Interviewer: How does an antibody grip helices that mix acidic side chains, which are costly to pull out of water, with greasy tryptophan, leucine and isoleucine? That is the problem at this site on a Rop-like family nitrogen fixation protein from Hyphomicrobiales.

The target sequence is: MATNDDVTRKEQAFSAAARRFPLAELAIRRLMGRSEDFCDLCADLADAERALAGVPDKTVAHWEERKREWQELIDHIVSEVAEALAKSEGRGPGSTG

The starting antibody Fv is: VH: QITLKESGPTLVKPTQTLTLTCTFSGFSLRLASVIVSWIRQPPGKALEWLASIFFKNYEVNNPSLKSRLTVTKDTSKNQVVLTMTNMDPVDTATYYCARVLILDSGTLVIDVWGQGTLVTVSS VL: DIQMTQSPSSLSTSVGDRVTITCRASQGISNYLAWYQQKPGKAPKLLIYAADKLESGVASRFSGSGSGTDFTFTISSLQPEDVATYFCQQSVSYPWTFGQGTKLEIK

Structure prediction before any mutation:
Amino acid sequence: MATNDDVTRKEQAFSAAARRFPLAELAIRRLMGRSEDFCDLCADLADAERALAGVPDKTVAHWEERKREWQELIDHIVSEVAEALAKSEGRGPGSTG
Amino acid sequence: QITLKESGPTLVKPTQTLTLTCTFSGFSLRLASVIVSWIRQPPGKALEWLASIFFKNYEVNNPSLKSRLTVTKDTSKNQVVLTMTNMDPVDTATYYCARVLILDSGTLVIDVWGQGTLVTVSS
Amino acid sequence: DIQMTQSPSSLSTSVGDRVTITCRASQGISNYLAWYQQKPGKAPKLLIYAADKLESGVASRFSGSGSGTDFTFTISSLQPEDVATYFCQQSVSYPWTFGQGTKLEIK
């Protein structure tokens, strides 16, 4: 019995992960259903992407460096999601198998 | 009700290492995407941002202090720890931890501050 | 680094007066500016974010305006409980920087 805020947070987390791993939607749902750590990781991805979108345009000092820092963090989180999916369901997204 | 409380020594000698702990109550560091920042205020001077830890382990430090600062998060204890090496009397200040939110617009805002702890660096 | 300069550094005025504090950024920060109230012996409290948006639970006599480099904080009618130091802060770029503060007192 999740609150409205909990439901929205989990939906945003799922959407963020599914955008990055569209062929793994079922695996994402299953892993989110049994792992709070994975839910948190997906929520971190959603939050980091929202922060990147909020970086001001080039009219603000250091905007390129801010965007780069967020992008590097996002890339790290995406790698962790991929690793978690691979461990839970055999090979991760992008496998030849 | 979310609260943050700083704890650690209130008197430190020059050259020693300061370790401060921020403990969250009413909120779990494991259950949410949380950014935690350390900020200090020397007596009669402006607030100075020291460092932030994003999510699990991504740390960004004030460049002027980067070599002296380490921030770690311990979700099992619901704590964030600041370590600052080679303390000097100019580092005397009230030290705060603070929670940072990512708004729907993507901007960051400090929404909750700890009560602060005064650290005096003196012989 | 983006320097934040507040004016005035201190201000003494009467209950009921209109109070205006300004904050200037050394570089453009769009509307990524917050205002904080810090009462003696207490932690800062967020009043205004995004230059002009009132934080939940904050009295409507507090307001903010501005964009770019020039920002204004206003108390429409000063109350005794408003004795505090007020700070602006930019949140667009690391290191985050704060104004030096404006100490507000009642005559």
């Amino acid at each position: 019995m999740a609150t409205n805020d909990d439901v929205t947070r989990k939906e945003q987390a799922f959407s963020a992960a599914a955008r990055r791993f569209p062929l793994a939607e079922l695996a994402i749902r299953r892993l989110m259903g049994r792992s709070e750590d994975f839910c948190d990781l997906c929520a971190d991805l959603a939050d980091a992407e929202r922060a990147l979108a909020g970086v001001p345009d080039k009219t603000v000092a250091h905007w390129e460096e801010r965007k780069r820092e967020w992008q590097e963090l996002i890339d790290h989180i995406v790698s962790e999601v991929a690793e978690a999916l691979a461990k839970s369901e055999g090979r991760g997204p992008g496998s030849t198998g | 009700q979310i609260t943050l409380k700083e704890s650690g020594p209130t008197l430190v000698k020059p050259t020693q290492t300061l370790t401060l702990t921020c403990t969250f109550s009413g909120f779990s560091l494991r259950l949410a995407s949380v950014i935690v920042s350390w900020i200090r205020q020397p007596p009669g001077k402006a607030l100075e941002w020291l460092a932030s830890i994003f999510f699990k382990n991504y740390e960004v430090n004030n460049p002027s202090l980067k070599s002296r600062l380490t921030v770690t998060k311990d979700t099992s204890k619901n704590q964030v720890v600041l370590t600052m090496t080679n303390m000097d009397p100019v580092d005397t200040a009230t030290y705060y931890c603070a929670r940072v939110l990512i708004l729907d617009s993507g901007t960051l805002v400090i929404d909750v501050w700890g009560q602060g702890t005064l650290v005096t660096v003196s012989s | 680094d983006i320097q934040m300069t507040q004016s005035p550094s201190s201000l003494s005025t009467s209950v009921g007066d209109r109070v205006t504090i300004t904050c200037r950024a050394s570089q453009g920060i769009s509307n990524y500016l917050a205002w904080y109230q810090q009462k003696p012996g207490k932690a800062p409290k967020l009043l205004i974010y995004a230059a002009d948006k009132l934080e939940s639970g904050v009295a409507s006599r507090f307001s903010g305006s501005g964009s770019g480099t020039d920002f204004t904080f206003t108390i429409s009618s000063l109350q005794p409980e408003d004795v505090a130091t007020y700070f602006c802060q930019q949140s667009v770029s690391y290191p985050w920087t704060f104004g030096q503060g404006t100490k507000l007192e009642i005559k």

Designer: Every structure and binding effect here is computed rather than measured. Numbering runs sequentially along each chain, with antibody residues marked VH or VL. Each trial is compared with the template, the best design so far.

Interviewer: The first trial combines VH Ala32Leu, Ser33Asp, Tyr58Asp and Gly106Arg. What do the original residues touch?

Designer: VH Ser33 hydrogen-bonds to target Asp44 and Asp47, and VH Tyr58 rests on target Leu73, while the other two only graze the surface. Predicted affinity is far lower, and no reliable pose emerges. An aspartate facing acids would plausibly be repelled, but the mutations cannot be separated here.

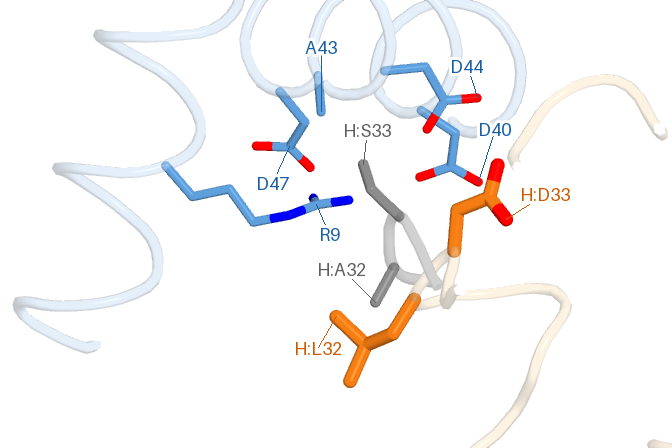
VH Ser33Asp and Ala32Leu are overlaid on the template pose near target Arg9, Asp44 and Asp47, with old side chains gray, new ones orange and target residues blue. Each close-up shows one of several predicted models, with close polar atoms joined by dashes; only those that persist from model to model count as bonds in the text.

Interviewer: What about VH Arg30Tyr?

Designer: The arginine forms a salt bridge with target Asp37. Replacing it is predicted to diminish binding. The variant's placement is uncertain, but neutral tyrosine cannot supply that charge pairing, which may explain the loss.

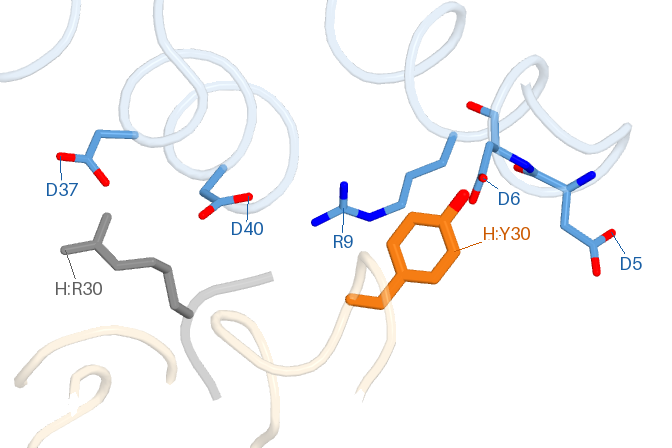
VH Arg30Tyr is overlaid on the template pose near target Arg9, Asp37 and Asp40.

Interviewer: Next come VH Arg30Glu and Gly106Ser with VL Tyr32His and Ser93Gly.

Designer: VH Arg30 has its salt bridge, and VL Tyr32 lies against target Pro56 while hydrogen-bonding to the Gly54 backbone. The other two make marginal contact. This variant is much less likely to bind, by the model, and has no dependable pose. Charge reversal opposite target Asp37 is one possible contributor.

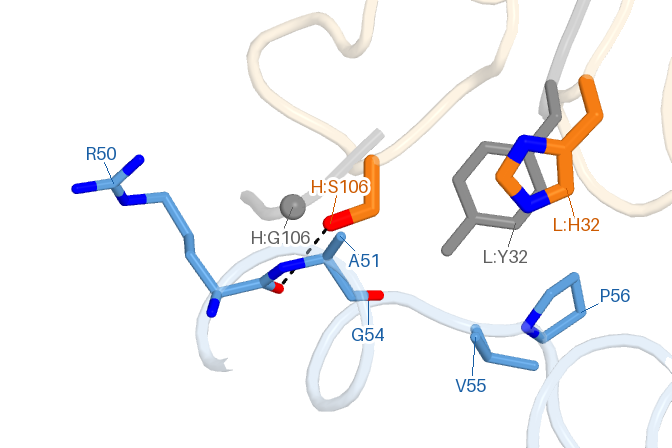
VH Gly106Ser and VL Tyr32His are shown with target Arg50, Gly54 and Pro56.

Interviewer: And VH Arg30Tyr, Phe55Tyr and Asp104Lys with VL Tyr94Asp?

Designer: Beyond the VH Arg30 salt bridge, VH Phe55 nestles among target residues including Trp70, Leu73 and Ile77. VH Asp104 brushes target Arg50, and VL Tyr94 leans on target Arg66. The predicted effect is strongly negative. The geometry is unresolved, and only VH Arg30Tyr is separately shown to be unfavorable.

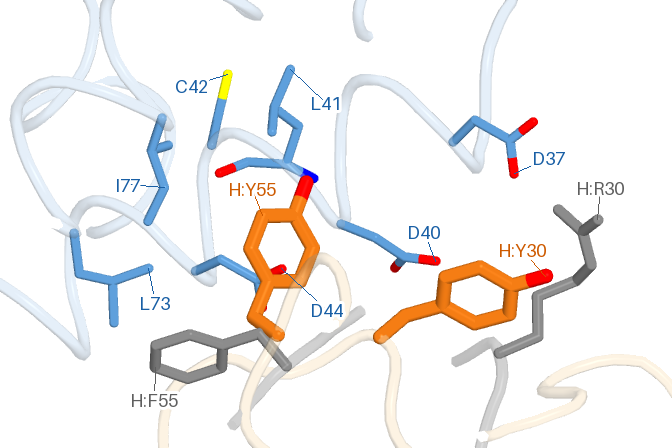
VH Phe55Tyr and Arg30Tyr are overlaid on the template pose near target Asp37, Asp44, Leu73 and Ile77.

Interviewer: What does VH Leu108Ala do?

Designer: This CDR-H3 leucine sits against target Trp70. The alanine variant is expected to be a much weaker binder. It cannot be placed with confidence, but a methyl group is probably too short to cover the indole ring as leucine does.

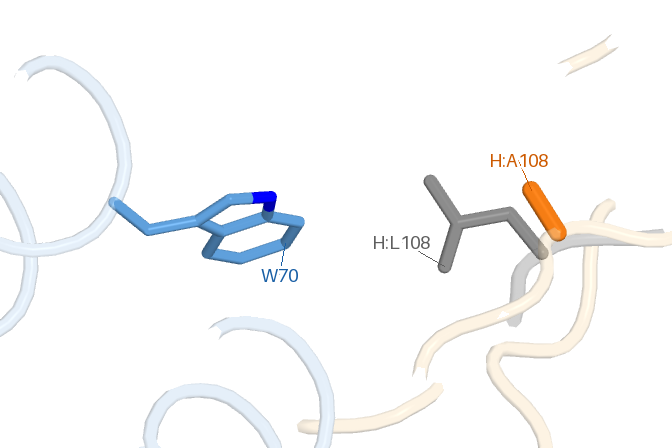
VH Leu108Ala is overlaid on the template pose beside target Trp70.

Interviewer: How about VH Tyr58Asp by itself?

Designer: The CDR-H2 tyrosine covers target Leu73. With aspartate, predicted affinity is lower. No trustworthy pose results, though a small charged group seems a poor partner for a hydrocarbon side chain.

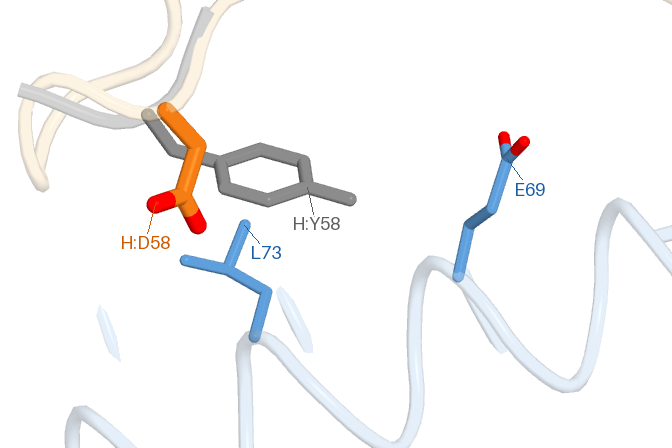
VH Tyr58Asp is overlaid on the template pose near target Glu69 and Leu73.

Interviewer: And VH Ile102Asn, in CDR-H3?

Designer: The isoleucine contacts target Asp47, Arg50 and Ala51, and its backbone hydrogen-bonds to that arginine. The mutation is predicted to diminish binding. New contacts are uncertain, but asparagine is similar in size and polar, so lost hydrophobic packing is a reasonable guess.

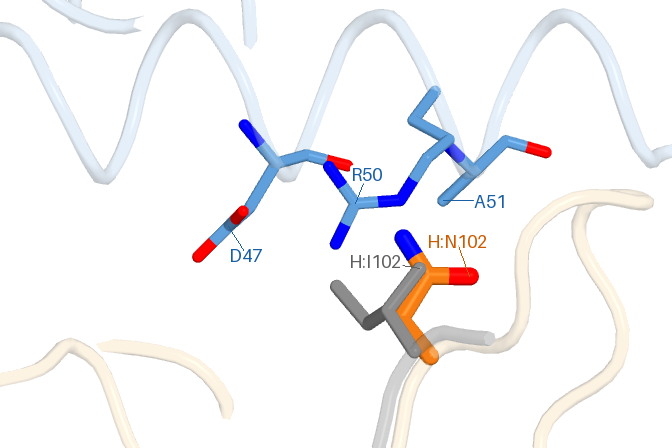
VH Ile102Asn is overlaid on the template pose near target Asp47, Arg50 and Ala51.

Interviewer: Suppose VH Leu31Phe, Ser33Ala, Ile102Pro and Asp104Gly come together.

Designer: The backbones of VH Leu31 and Ile102 bond to target Arg9 and Arg50, respectively. VH Ser33 bonds to the target's aspartates, and VH Asp104 is peripheral. The predicted effect is negative, with no settled pose. Alanine lacks the hydroxyl and proline constrains the backbone, so either could contribute.

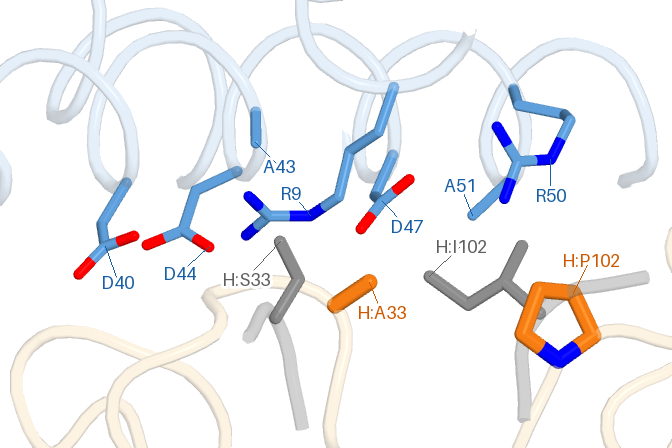
VH Ser33Ala and Ile102Pro are overlaid on the template pose near target Asp44, Asp47 and Arg50.

Interviewer: What happens with VH Ser33Tyr alone?

Designer: This CDR-H1 serine fits closely against target Asp44 and Asp47, bonding to both. By the model, the tyrosine variant is less likely to bind. Its pose is unclear, but the bulky ring probably carries the hydroxyl beyond those partners.

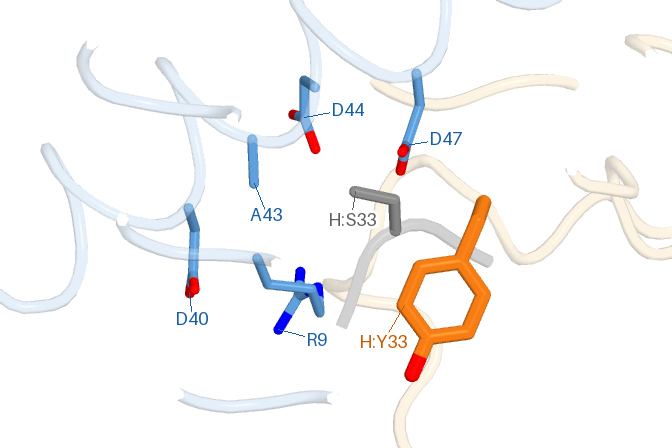
VH Ser33Tyr is shown with target Arg9, Asp44 and Asp47.

Interviewer: And VH Thr107Ala?

Designer: This CDR-H3 threonine has no consistent contact with the target. Predicted affinity is higher with alanine, and the variant becomes the template. Alanine has no steady partner either, so direct contacts don't explain the gain.

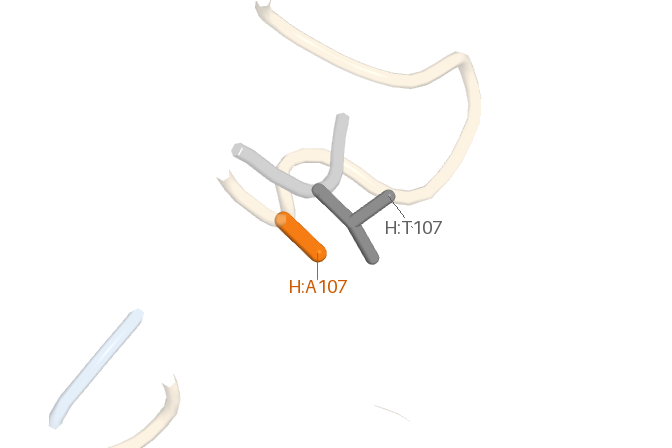
VH Thr107Ala is shown with the earlier binder overlaid on the new pose and no target residue close enough to draw.

Interviewer: What about VL Tyr94Arg, in CDR-L3?

Designer: In the new template's pose, the tyrosine lies against target Glu69. Arginine is predicted to boost binding greatly and is carried forward. It keeps that packing, adds a backbone hydrogen bond to the same glutamate, and forms salt bridges with target Glu69 and Glu72. Elsewhere, the VH Gly106 backbone now bonds to target Arg66, and VL Ser93 meets target Glu65. A long, positive side chain appears well matched to acids about one helical turn apart.

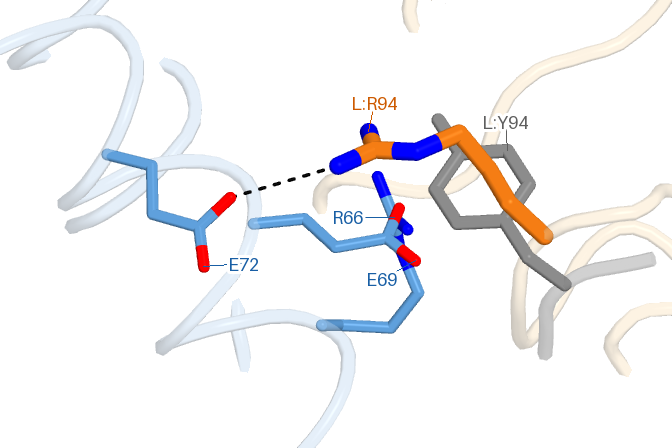
VL Tyr94Arg is shown with target Arg66, Glu69 and Glu72.

Interviewer: How does VL Tyr32Lys fare?

Designer: This CDR-L1 ring now rests against target Trp63 and Arg66. With lysine, predicted affinity is far lower. The new side chain only skims target Gly54. Some packing appears elsewhere, but VH Arg30, Lys56 and Asn57 lose polar links to target Asp40, Asp44 and Glu80, respectively. The ring may help set the whole antibody's orientation.

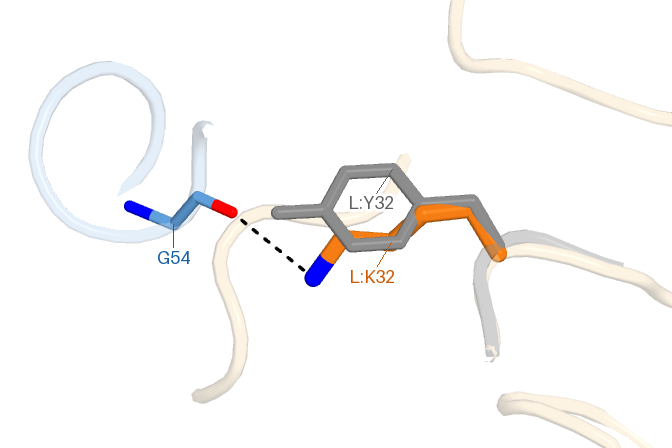
VL Tyr32Lys is shown near target Gly54, with the earlier binder overlaid on the new pose.

Interviewer: Next are VH Leu31Glu, Ala32Gln and Ala107Gly with VL Ser30Trp.

Designer: VH Leu31 and Ala32 graze target Arg9, VH Ala107 has no steady partner, and VL Ser30 touches target His62. The combination is expected to be a stronger binder, so all four mutations enter the template. The tryptophan spreads across target Pro56, His62 and Trp63, the new VH residues make only faint contact, and VH Phe55 gains packing with target Ile77. The broad indole is a plausible cause, although no trial isolates it.

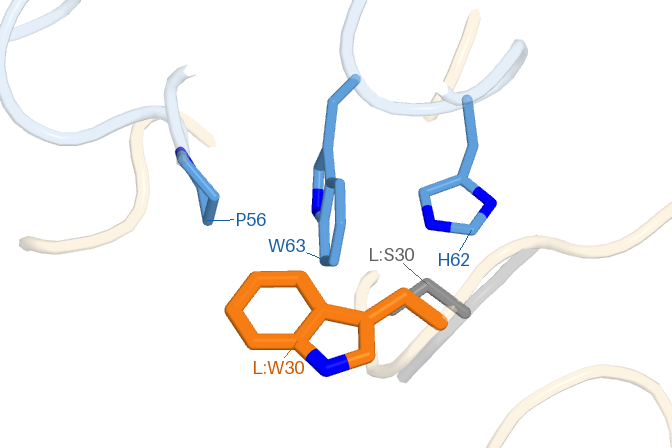
VL Ser30Trp is shown with target Pro56, His62 and Trp63.

Interviewer: And VL Ser93Lys?

Designer: The serine sits against target Glu65. The predicted effect is negative, so serine stays. Lysine touches the same glutamate without forming a salt bridge. The contacts leave the loss unexplained, but a nearby acid evidently doesn't guarantee a reward for positive charge.

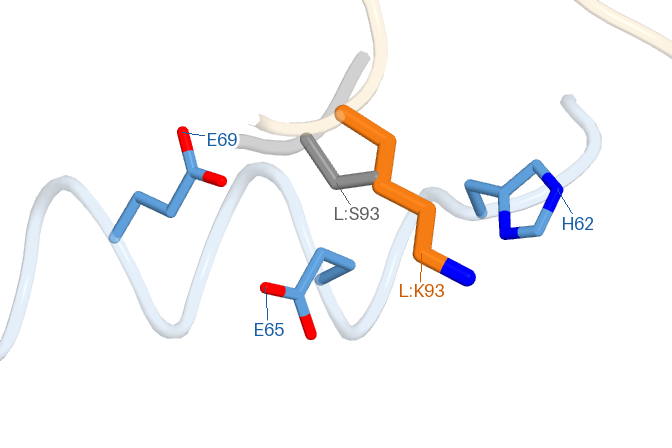
VL Ser93Lys is shown with target His62, Glu65 and Glu69.

Interviewer: What of VH Phe54Tyr, Phe55Gly and Ile102Val with VL Arg94Tyr?

Designer: VH Phe54 covers target Trp70 and Leu73, and VH Phe55 covers target Asp44, Leu73 and Ile77. VH Ile102 now meets target Trp70, while VL Arg94 pairs with the glutamates. This variant is far less likely to bind, by the model. VH Tyr54 and Val102 keep their packing, but the glycine hardly reaches the target and VL Tyr94 lacks the salt bridges. Both losses probably matter, and the earlier VL Tyr94Arg trial supports the second.

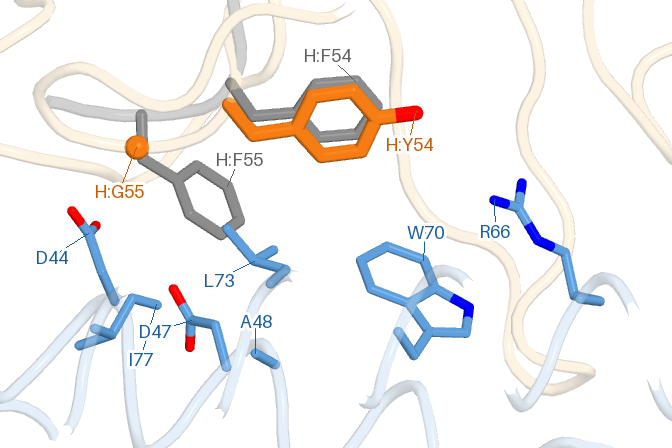
VH Phe55Gly and Phe54Tyr are shown with target Asp44, Trp70, Leu73 and Ile77.

Interviewer: And VH Arg30Tyr, Ser33Asn, Phe55Val and Gly106Tyr?

Designer: VH Arg30 pairs with target Asp37, VH Ser33 bonds to target Arg9, Asp44 and Asp47, and VH Phe55 packs as before. The VH Gly106 backbone bonds to target Arg66 and Trp70. Together the mutations are predicted to diminish binding sharply, and no credible pose remains. A ring replacing glycine might crowd that close approach, but the blame cannot be assigned.

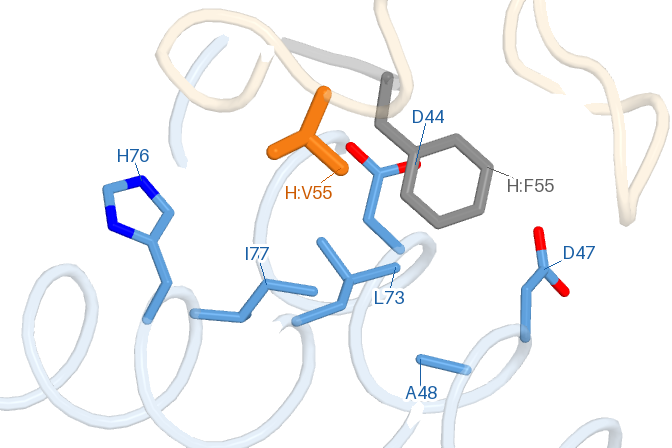
VH Phe55Val is shown with target Asp44, Leu73 and Ile77.

Interviewer: What does VH Ile102Asp do?

Designer: The isoleucine lies against target Trp70. Predicted affinity is much lower with aspartate. It still reaches the ring, but VH Gly106 loses its bond there, VH Arg30 loses its salt bridge, and VH Phe55 leaves target Ile77. As with asparagine earlier, a polar group seems ill suited here, and burying a charge would add to the cost.

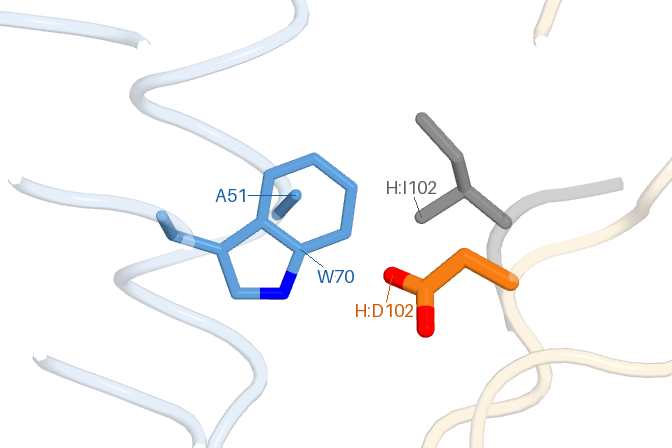
VH Ile102Asp is shown with target Ala51 and Trp70.

Interviewer: How about VH Arg30Lys and Ile102Pro with VL Trp30Leu and Tyr32Phe?

Designer: The VH residues engage target Asp37 and Trp70, while the VL rings together cover target Pro56, His62, Trp63 and Arg66. The variant is expected to be a far weaker binder. Proline and phenylalanine keep their predecessors' partners, but lysine loses the salt bridge and leucine misses target Pro56. VH Lys56 picks up target Asp37, VH Leu108 shifts from target Trp70 to Arg66, and VH Phe55 and Gly106 lose their links to target Ile77 and Trp70. Several modest changes may add up to a poorer fit.

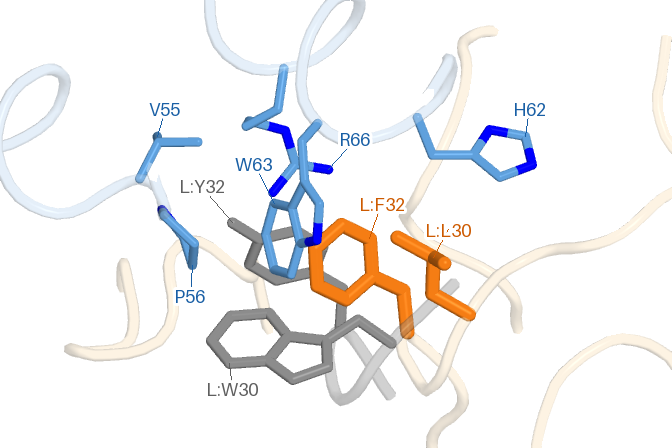
VL Trp30Leu and Tyr32Phe are shown with target Pro56, His62, Trp63 and Arg66.

Interviewer: Which design ranks best overall?

Designer: It is the template carrying VH Leu31Glu, Ala32Gln and Thr107Gly with VL Ser30Trp and Tyr94Arg. Its predicted affinity is far higher than the starting design's, and its interface is modelled with confidence.

Its sequence is: VH: QITLKESGPTLVKPTQTLTLTCTFSGFSLREQSVIVSWIRQPPGKALEWLASIFFKNYEVNNPSLKSRLTVTKDTSKNQVVLTMTNMDPVDTATYYCARVLILDSGGLVIDVWGQGTLVTVSS VL: DIQMTQSPSSLSTSVGDRVTITCRASQGIWNYLAWYQQKPGKAPKLLIYAADKLESGVASRFSGSGSGTDFTFTISSLQPEDVATYFCQQSVSRPWTFGQGTKLEIK

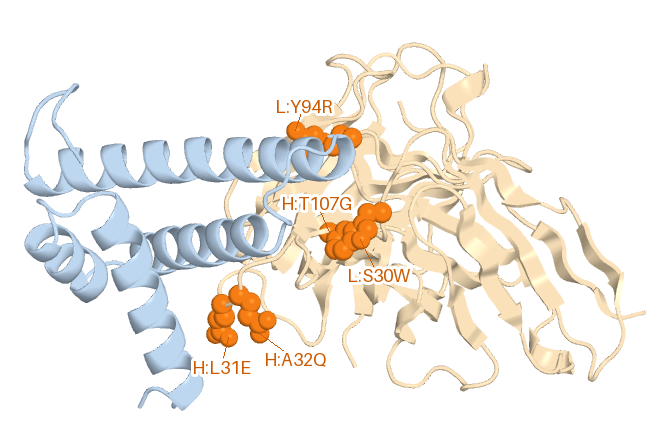
The final complex is shown with the target pale blue, the binder pale orange and side chains that differ from the start as orange spheres.

Interviewer: So what does this target want from a binder?

Designer: The predictions favor hydrophobic cover over target Trp70, Leu73 and Ile77, supplied by aliphatic VH Ile102 and Leu108 and aromatic VH Phe54, Phe55 and Tyr58. Around target Trp63 they favor the rings of VL Tyr32 and Trp30. The evidence for that VL tryptophan and both VH phenylalanines comes only from contacts and combined mutations.

For the acids, they favor arginine at VL 94 facing target Glu69 and Glu72, arginine at VH 30 facing target Asp37, and a small hydroxyl at VH 33 beside target Asp44 and Asp47. Small residues seem to suit VH 107 and, less certainly, VH 106.

They disfavor shortening the hydrophobic contacts or making them polar, putting bulk at VH 33, and adding lysine at VL 32 or 93. Positive charge appears to pay where it can form a salt bridge while the surrounding packing stays intact.